# Minibinder design review: DNA polymerase III subunit chi

The target is DNA polymerase III subunit chi from Halioxenophilus.

Target sequence: MTQVDFYVLSAASIEARLGFAARLGEKILNGRHQLVIATPNADLGQQLSEQLWHLRPDAFIAHSLVDETSQQNDPVLVCQTTPPAHCHDVLINLTDTLLEHCFSRFNRVVEIVVQEPSILAQTREAYQFYKARSYPIRTHRLDV

Starting binder sequence: MSKSSSIYFDYDLETRLRLAKHAAKDEEMFGRFLYFLAANRGPKGGIELAEELAKLAEKQGDKESAERFRKYVEKYKDEIEALEKEQ

Folding the sequences together gives this model.
């Protein structure tokens, strides 16, 4: 059964949301998990890729932008559409949707909340969706 | 020789080369990459890995990356191999 994790940040910017996703992605990768990060558009996918490259000199986060390469065996995949069918470990959802047709394939789904009105509204709606369907939810409140 | 495991060494050789090429975009970044390899495989082991990556790049026709790796290895080799004296 999919575990749902909400990370509620005190920050309000989309840039802070991407930075947190990159840092969490490193932690997930160091735990040897496979990770998909879904972004709402190619521009944000590219911005996330830049943060992954420059997170730290020794992080070495191998990742691919699914729409820009056929390299789909990297431990971190960034996509704007439905995640690749072979991926079922961890999903970080940075889109403006619930990914209703695929999220349940994953062992863990992560929602990241910043204090930006549209993201607050979407992630609040996502919380109600998971709660109404009795998924296990953990909420982490962070001052970042 | 450190036993601490970096995800880098879990990657296949093609992926390791791609990451090394990214580090080689900047001399200082590649120097830090060499120190990283040395910390994980010992100073001589780290240099050997970087030289193997240069050979792989050349074998694939990327002579520019191979020459860049070799240039940076020669620049940092003496100071990296000196780290063994601290063991």
């Amino acid at each position: 059964m999919t575990q749902v994790d909400f990370y509620v940040l005190s920050a309000a910017s989309i840039e802070a949301r991407l930075g947190f996703a990159a840092r969490l992605g490193e932690k997930i990768l160091n735990g040897r998990h496979q990770l998909v990060i879904a972004t709402p558009n190619a521009d944000l996918g590219q911005q996330l890729s830049e943060q992954l490259w420059h997170l730290r000199p020794d992080a070495f986060i191998a990742h691919s932008l699914v729409d820009e390469t056929s390299q789909q065996n990297d431990p971190v995949l960034v996509c704007q559409t439905t995640p690749p069918a072979h991926c079922h470990d961890v999903l970080i959802n940075l889109t403006d949707t619930l990914l209703e047709h695929c999220f349940s394939r994953f062992n863990r789904v992560v929602e990241i909340v910043v204090q930006e009105p549209s993201i607050l509204a979407q992630t609040r709606e996502a919380y109600q969706f998971y709660k109404a369907r009795s998924y296990p939810i953990r909420t982490h409140r962070l001052d970042v | 020789m450190s036993k601490s495991s970096s995800i880098y060494f879990d990657y296949d050789l093609e992926t390791r080369l791609r990451l090394a090429k990214h580090a080689a975009k900047d001399e200082e970044m590649f120097g830090r990459f060499l120190y990283f390899l040395a910390a994980n495989r010992g100073p001589k082991g780290g240099i050997e890995l970087a030289e193997e990556l240069a050979k792989l790049a050349e074998k694939q026709g990327d002579k520019e990356s191979a020459e860049r790796f070799r240039k940076y290895v020669e620049k940092y080799k003496d100071e990296i191999e000196a780290l063994e004296k601290e063991q």

All structures and effects on binding described here are a prediction model's presumably reasonable guesses, not measurements.

## Helices 1 and 2 and their connecting loop

Step 1 makes T15H and H22K in the binder's helix 2, where T15 grazes target A62 and D74 and H22 rests on target W53. The variant is expected to be a much weaker binder. It cannot be placed reliably on the target, so contacts offer no explanation.

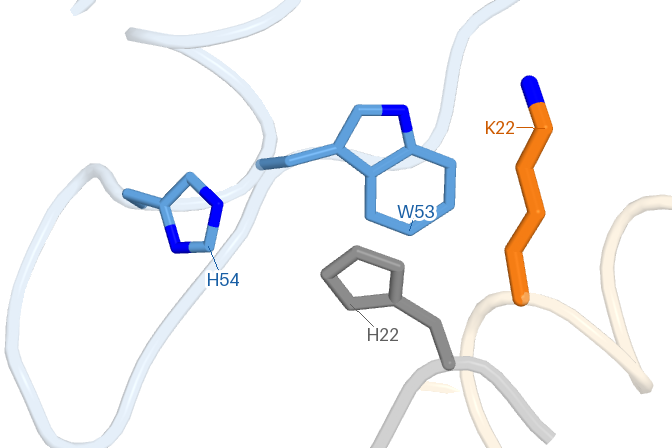
H22K beside target W53 and H54, with the old side chain gray, the new one orange and target residues blue. The close-ups each come from a single predicted structure, whose polar contacts are dashed; the description keeps to bonds found in a majority of the models.

Step 2 pairs D10N with Y11M. D10 forms a salt bridge with target R32, while loop residue Y11 hydrogen-bonds to the backbone of target F60 and A62. The pair is predicted to impair binding severely. No clear pose emerges, but losing both the charge and the tyrosine hydroxyl is a plausible cause.

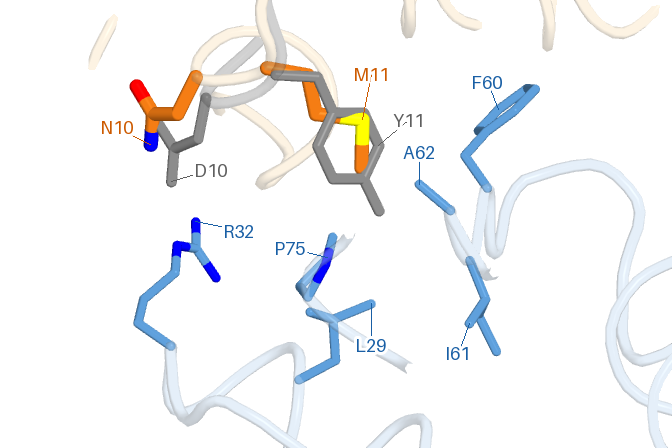
Y11M and D10N near target R32, F60 and A62.

Step 3 edits the same contacts with D10Q and Y11W, adding F36W where helix 3 meets target F60. This is a far poorer predicted binder. Its placement is uncertain; the larger rings may fit badly around target F60.

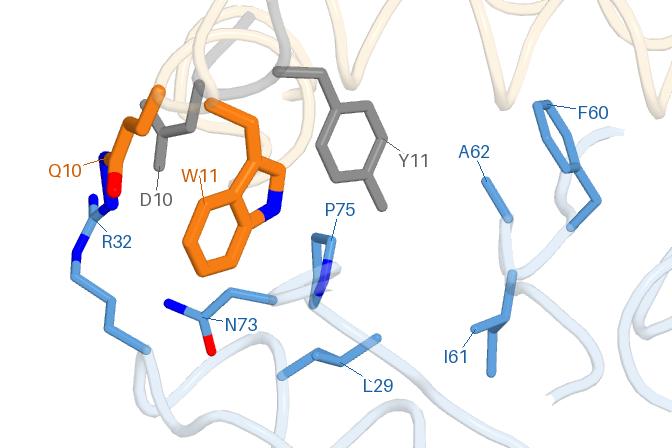
Y11W and D10Q near target R32, F60 and A62.

Step 4 tries I7R and R18K. I7 lies against target L29 and R32, and R18 pairs with target D74. The edits are expected to hurt. The pose is unresolved, though arginine at position 7 might be repelled by target R32.

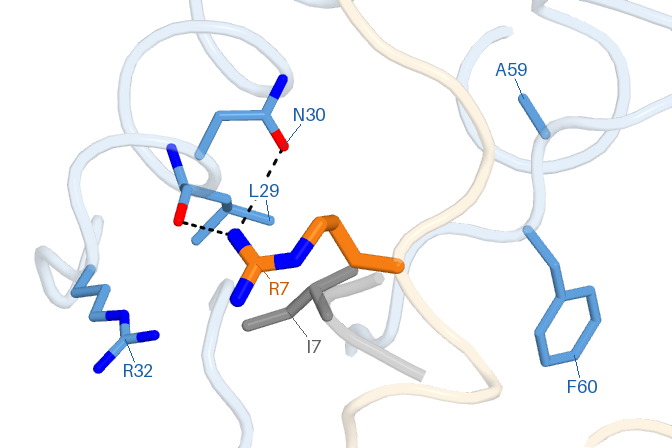
I7R beside target L29, N30 and R32.

Step 5, still on the starting sequence, combines I7Y and D10W at the helix 1 positions facing target L29 and R32. The result is expected to be a much stronger binder and becomes the parent sequence. In a shifted pose, Y7 touches target E26, L29, N30, F60 and I61, hydrogen-bonding to the target F60 backbone and, through its own backbone, to target N30. W10 covers target L29, R32, H33 and Q34. Binder S6 gains a hydrogen bond to target N30, and binder M29 and R32 reach target F60 as Y8 leaves it. Broader aromatic packing probably outweighs the lost salt bridge, though neither edit can be credited alone.

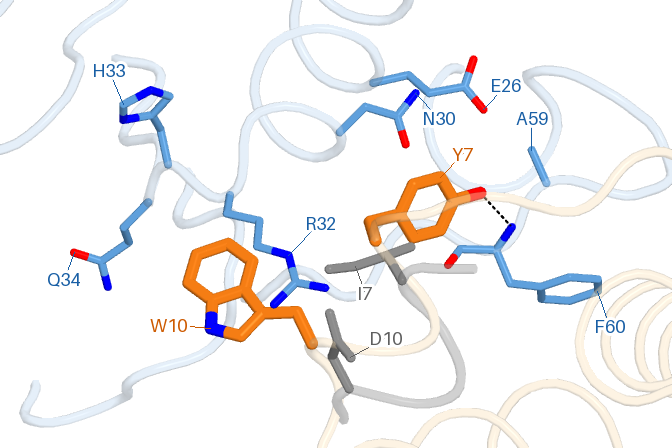
I7Y and D10W among target E26, N30, R32, H33, Q34 and F60.

## The surface around target W53 and F60

Step 6 introduces T15V, H22F and F36M. T15 skims target A62, H22 meets target W53, and F36 lies on target D58 and F60. Together they are expected to hurt badly. With no dependable pose, the cause remains open.

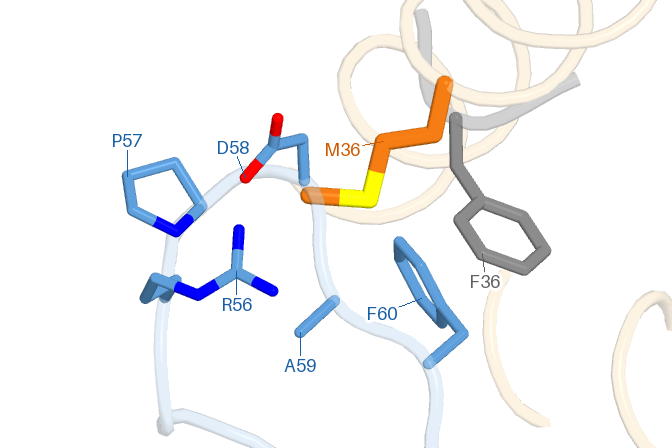
F36M near target P57, D58 and F60.

Step 7 makes S5W, at a glancing contact with target N30, and H22K, against target W53. The variant is a much poorer predicted binder. Its docking is too uncertain to implicate either edit.

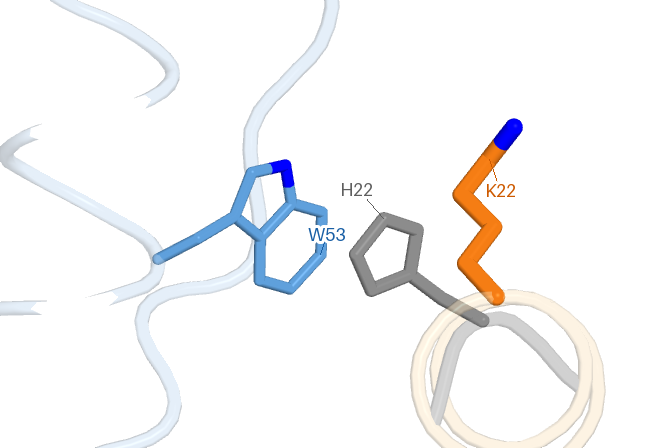
H22K beside target W53.

Step 8 combines Y7F, F9L and Y11L. Both tyrosines hydrogen-bond to the target backbone at F60, while F9 only brushes target R32. This set is predicted to impair binding greatly. No reliable complex results, perhaps because the replacements keep hydrophobic bulk but lack hydroxyls.

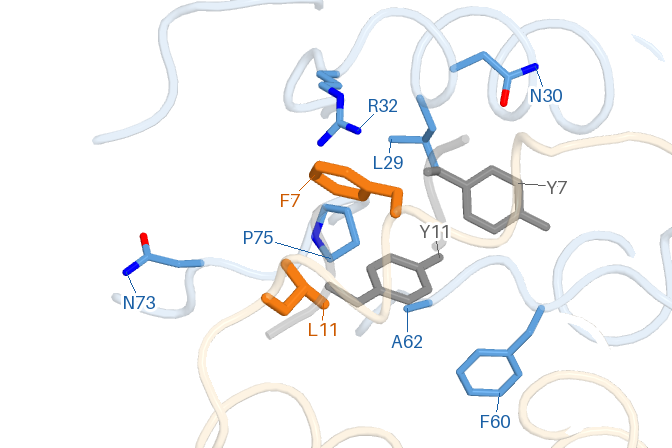
Y7F and Y11L near target L29, N30, F60 and A62.

Step 9 tries H22L, R32W and F36M, at binder positions that together cover target W53, P57, D58 and F60. A far weaker binder is expected. The new contacts are unknown, though a more hydrophobic face may suit this partly polar patch poorly.

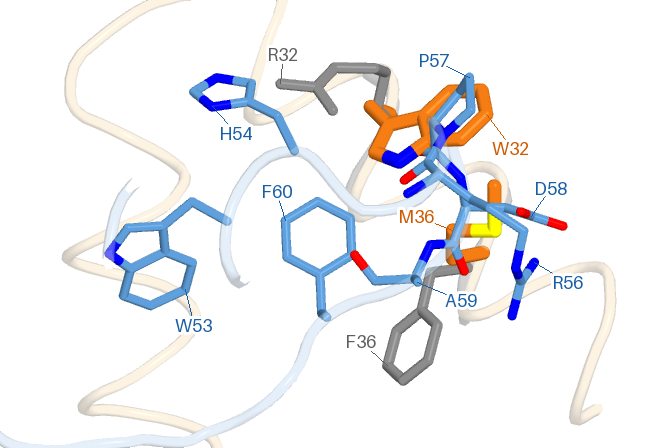
Binder edits R32W and F36M near target P57, D58 and F60.

Step 10 makes Y7R, R18L and M29K. Y7 sits between target L29 and F60, R18 pairs with target D74, and M29 touches target F60. The edits are expected to hurt substantially. The binder has no settled position, plausibly because an aromatic anchor and a salt bridge go together.

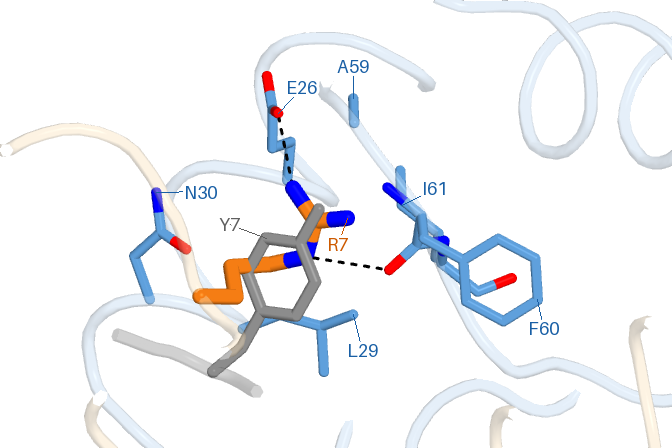
Y7R among target E26, L29, N30 and F60.

Step 11 repeats S5W and H22K, facing target N30 and W53, and adds M29R at a helix 3 contact with target F60. The combination is predicted to improve binding, and all three edits enter the parent sequence. W5 still only grazes target N30, and K22 stays on target W53. R29 hydrogen-bonds to the backbone of target W53, P57 and A59 while lying against target W53, P57 and F60. Binder A23 replaces L19 on target W53, and L37 replaces binder R32 and F36 on target F60. Only M29R separates this variant from step 7, so it makes the difference here, probably because its guanidinium group can engage several backbone carbonyls at once.

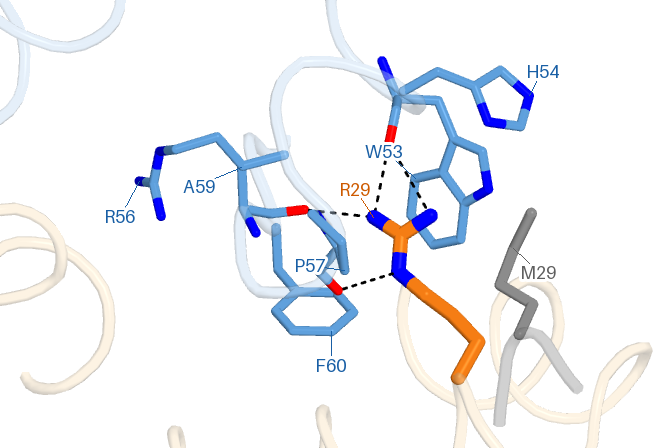
M29R among target W53, P57, A59 and F60.

Step 12 pairs Y11K with A23I. Y11 bonds to the target backbone and rests on target A62 and P75; A23 touches target W53. This is a much poorer predicted binder. The pose is indeterminate, but lysine may fail to replace the tyrosine, and isoleucine may crowd target W53.

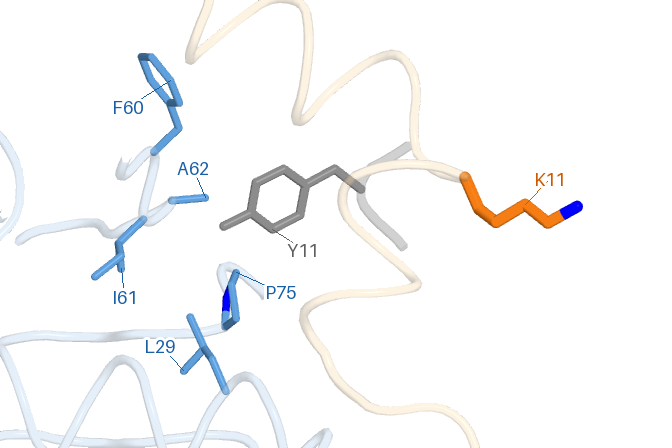
Y11K near target F60, A62 and P75.

## Helix 1 and the interface rim

Step 13 makes W5N and T15E, where W5 brushes target N30 and T15 skims target A62 and D74. The pair is predicted to impair binding sharply. There is no trustworthy pose, although glutamate could be repelled by target D74.

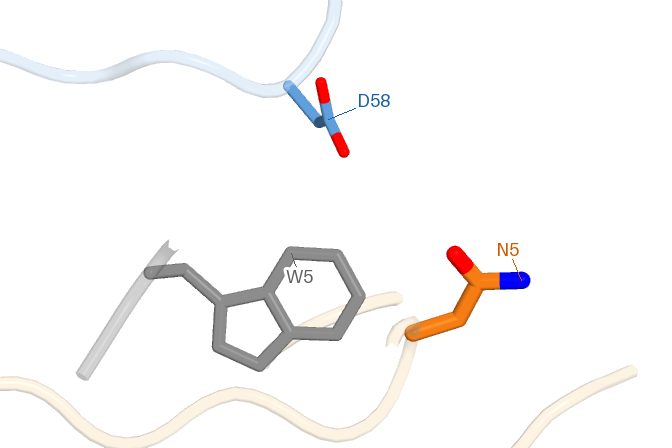
W5N near target D58.

Step 14 restores two starting residues with W10D and K22H, at contacts with target R32 and W53 respectively. The variant is expected to be a much weaker binder. Its placement is unclear; the shifted interface may depend on tryptophan packing, but the edits are not separated.

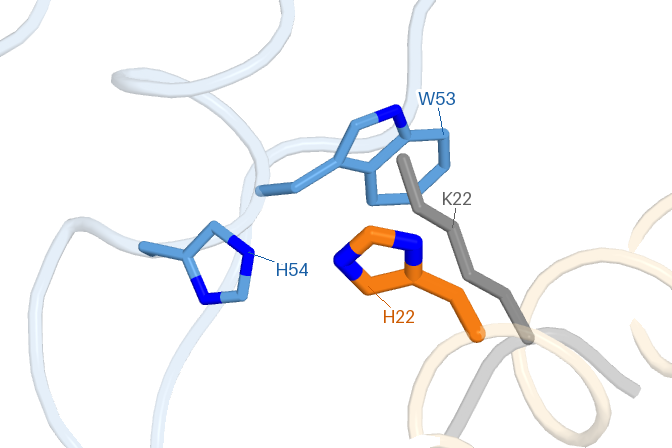
K22H beside target W53 and H54.

Step 15 combines S4A, at a faint contact with target N30, and G45E, in helix 4 with no lasting target contact. The edits are expected to help, and both join the parent sequence. Neither new residue gains a contact. Elsewhere, W10 reaches target N30, and F36 returns to target F60 as R29 and L37 leave it. Both replacements favor helices, which might steady the binder, but the contacts do not clearly explain the gain.

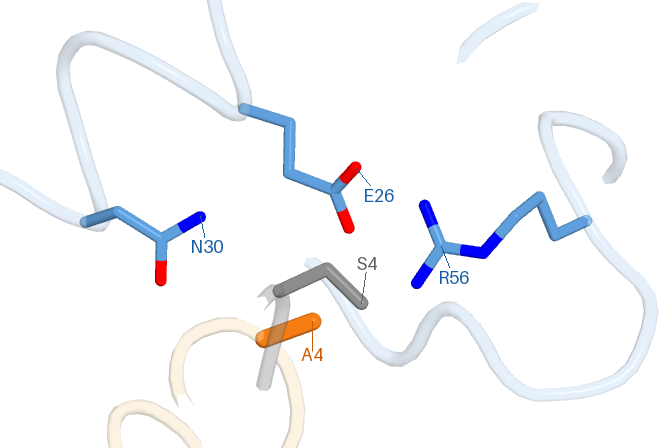
S4A near target E26, N30 and R56.

## Along the target loop from R56 to A62

Step 16 makes Y11W and R32D. Y11 bonds to the backbone of target F60 and A62, and binder R32 leans on target P57. The result is a far poorer predicted binder. W11 touches target F60 and A62 without hydrogen bonds, D32 scarcely reaches the target, and neighboring contacts rearrange. The lost bonds and thinner packing at target P57 may both contribute.

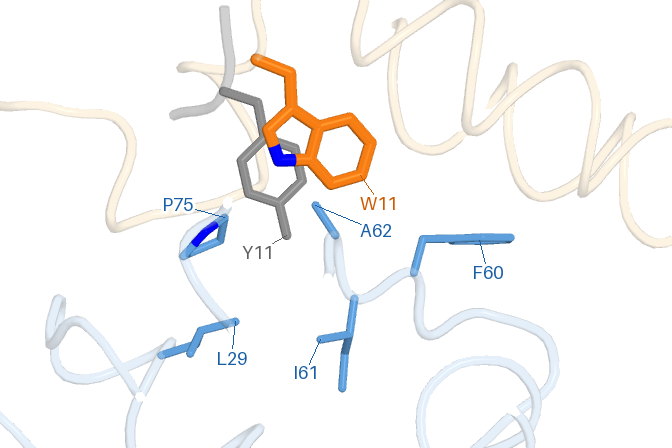
Y11W beside target F60, A62 and P75.

Step 17 tries Y7V and F36S. Y7 now hydrogen-bonds to target E26 within its broad contact patch, and F36 covers target D58 and F60. The edits are expected to hurt greatly. V7 retains only target L29 and N30, S36 hardly meets the loop, and R29 loses its packing against target P57. The smaller side chains probably leave too much surface uncovered.

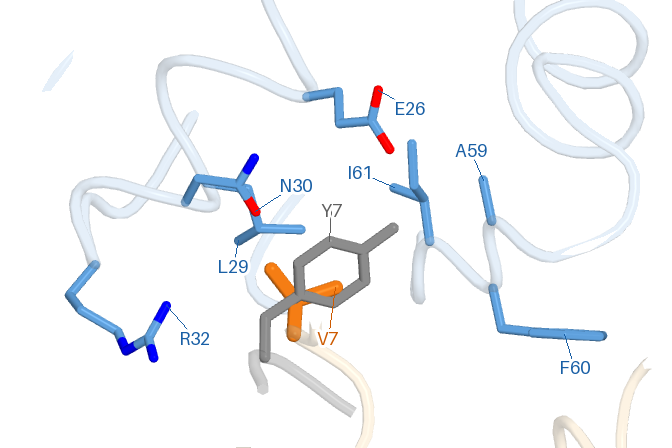
Y7V among target E26, L29, N30 and F60.

Step 18 combines D12P, F36V, E51N and F69M. Only F36 has steady partners, target D58 and F60. The variant is a better predicted binder and becomes the parent sequence. V36 keeps both partners, W5 reaches target D58, and R29 regains target F60. Valine apparently supplies enough hydrophobic surface, and proline may stiffen the loop beside Y11, but no single edit can be credited.

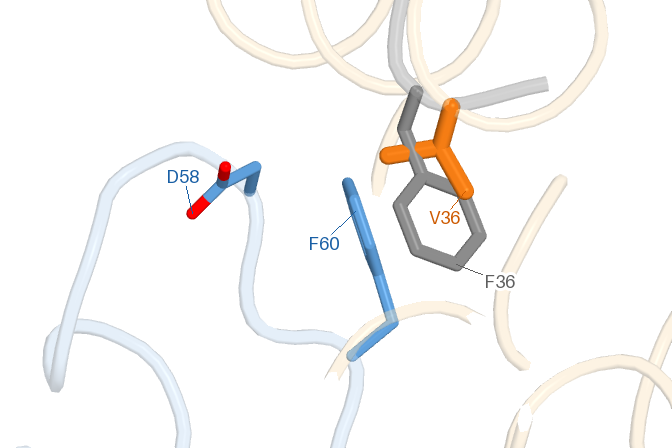
F36V against target D58 and F60.

Step 19 makes W5S, Y7R and R29F. W5 touches target D58, Y7 spans target E26, L29, N30, F60 and I61, and R29 bonds to the target backbone. The set is predicted to impair binding. S5 loses contact, while R7 forms a salt bridge with target E26 and hydrogen bonds to target N30 and A59 but sits near the like charge of target R56. F29 lies on target W53, H54 and F60 without hydrogen bonds. Repulsion and the lost interactions probably outweigh the new ones.

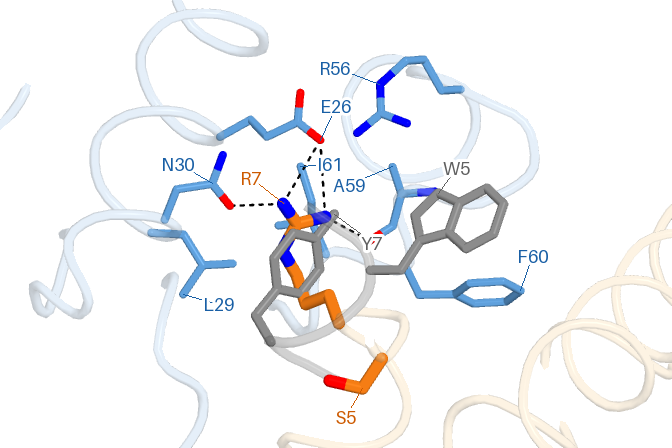
Y7R and W5S near target E26, N30, R56 and A59.

## The interface as a whole

The best design comes from step 18 and is expected to be a much stronger binder than the start, with a confidently modelled interface. It carries S4A, S5W, I7Y, D10W, D12P, H22K, M29R, F36V, G45E, E51N and F69M.

Final sequence: MSKAWSYYFWYPLETRLRLAKKAAKDEERFGRFLYVLAANRGPKEGIELANELAKLAEKQGDKESAERMRKYVEKYKDEIEALEKEQ

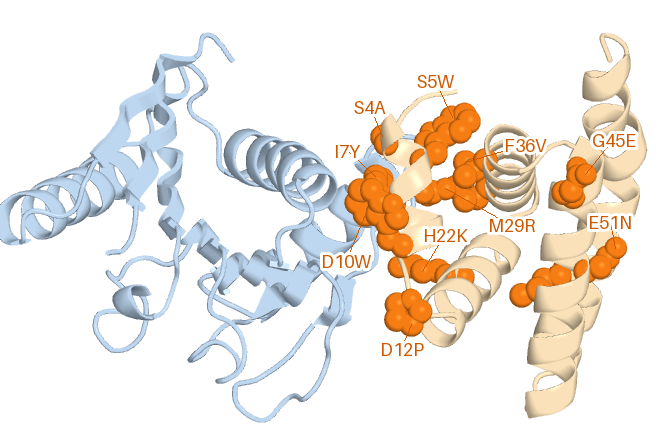
The final complex, with the target pale blue, the binder pale orange and side chains that differ from the start as orange spheres.

The predictions favor a binder that surrounds target F60 with hydrophobic side chains and hydrogen-bonds to the nearby backbone. Binder Y7, L19, F33 and V36 provide the packing, while Y11 and R29 supply the backbone bonds; arginine at 29 has the most direct support. Around this core, the favored binder has W10 against target N30 and R32, R18 paired with target D74, and K22 and a small A23 on target W53.

The predictions argue against replacing either tyrosine, even with another aromatic, and against arginine at binder position 7, serine at 36, or acidic residues at 15 and 32. These cautions all come from combined edits, so each is less certain for its individual position.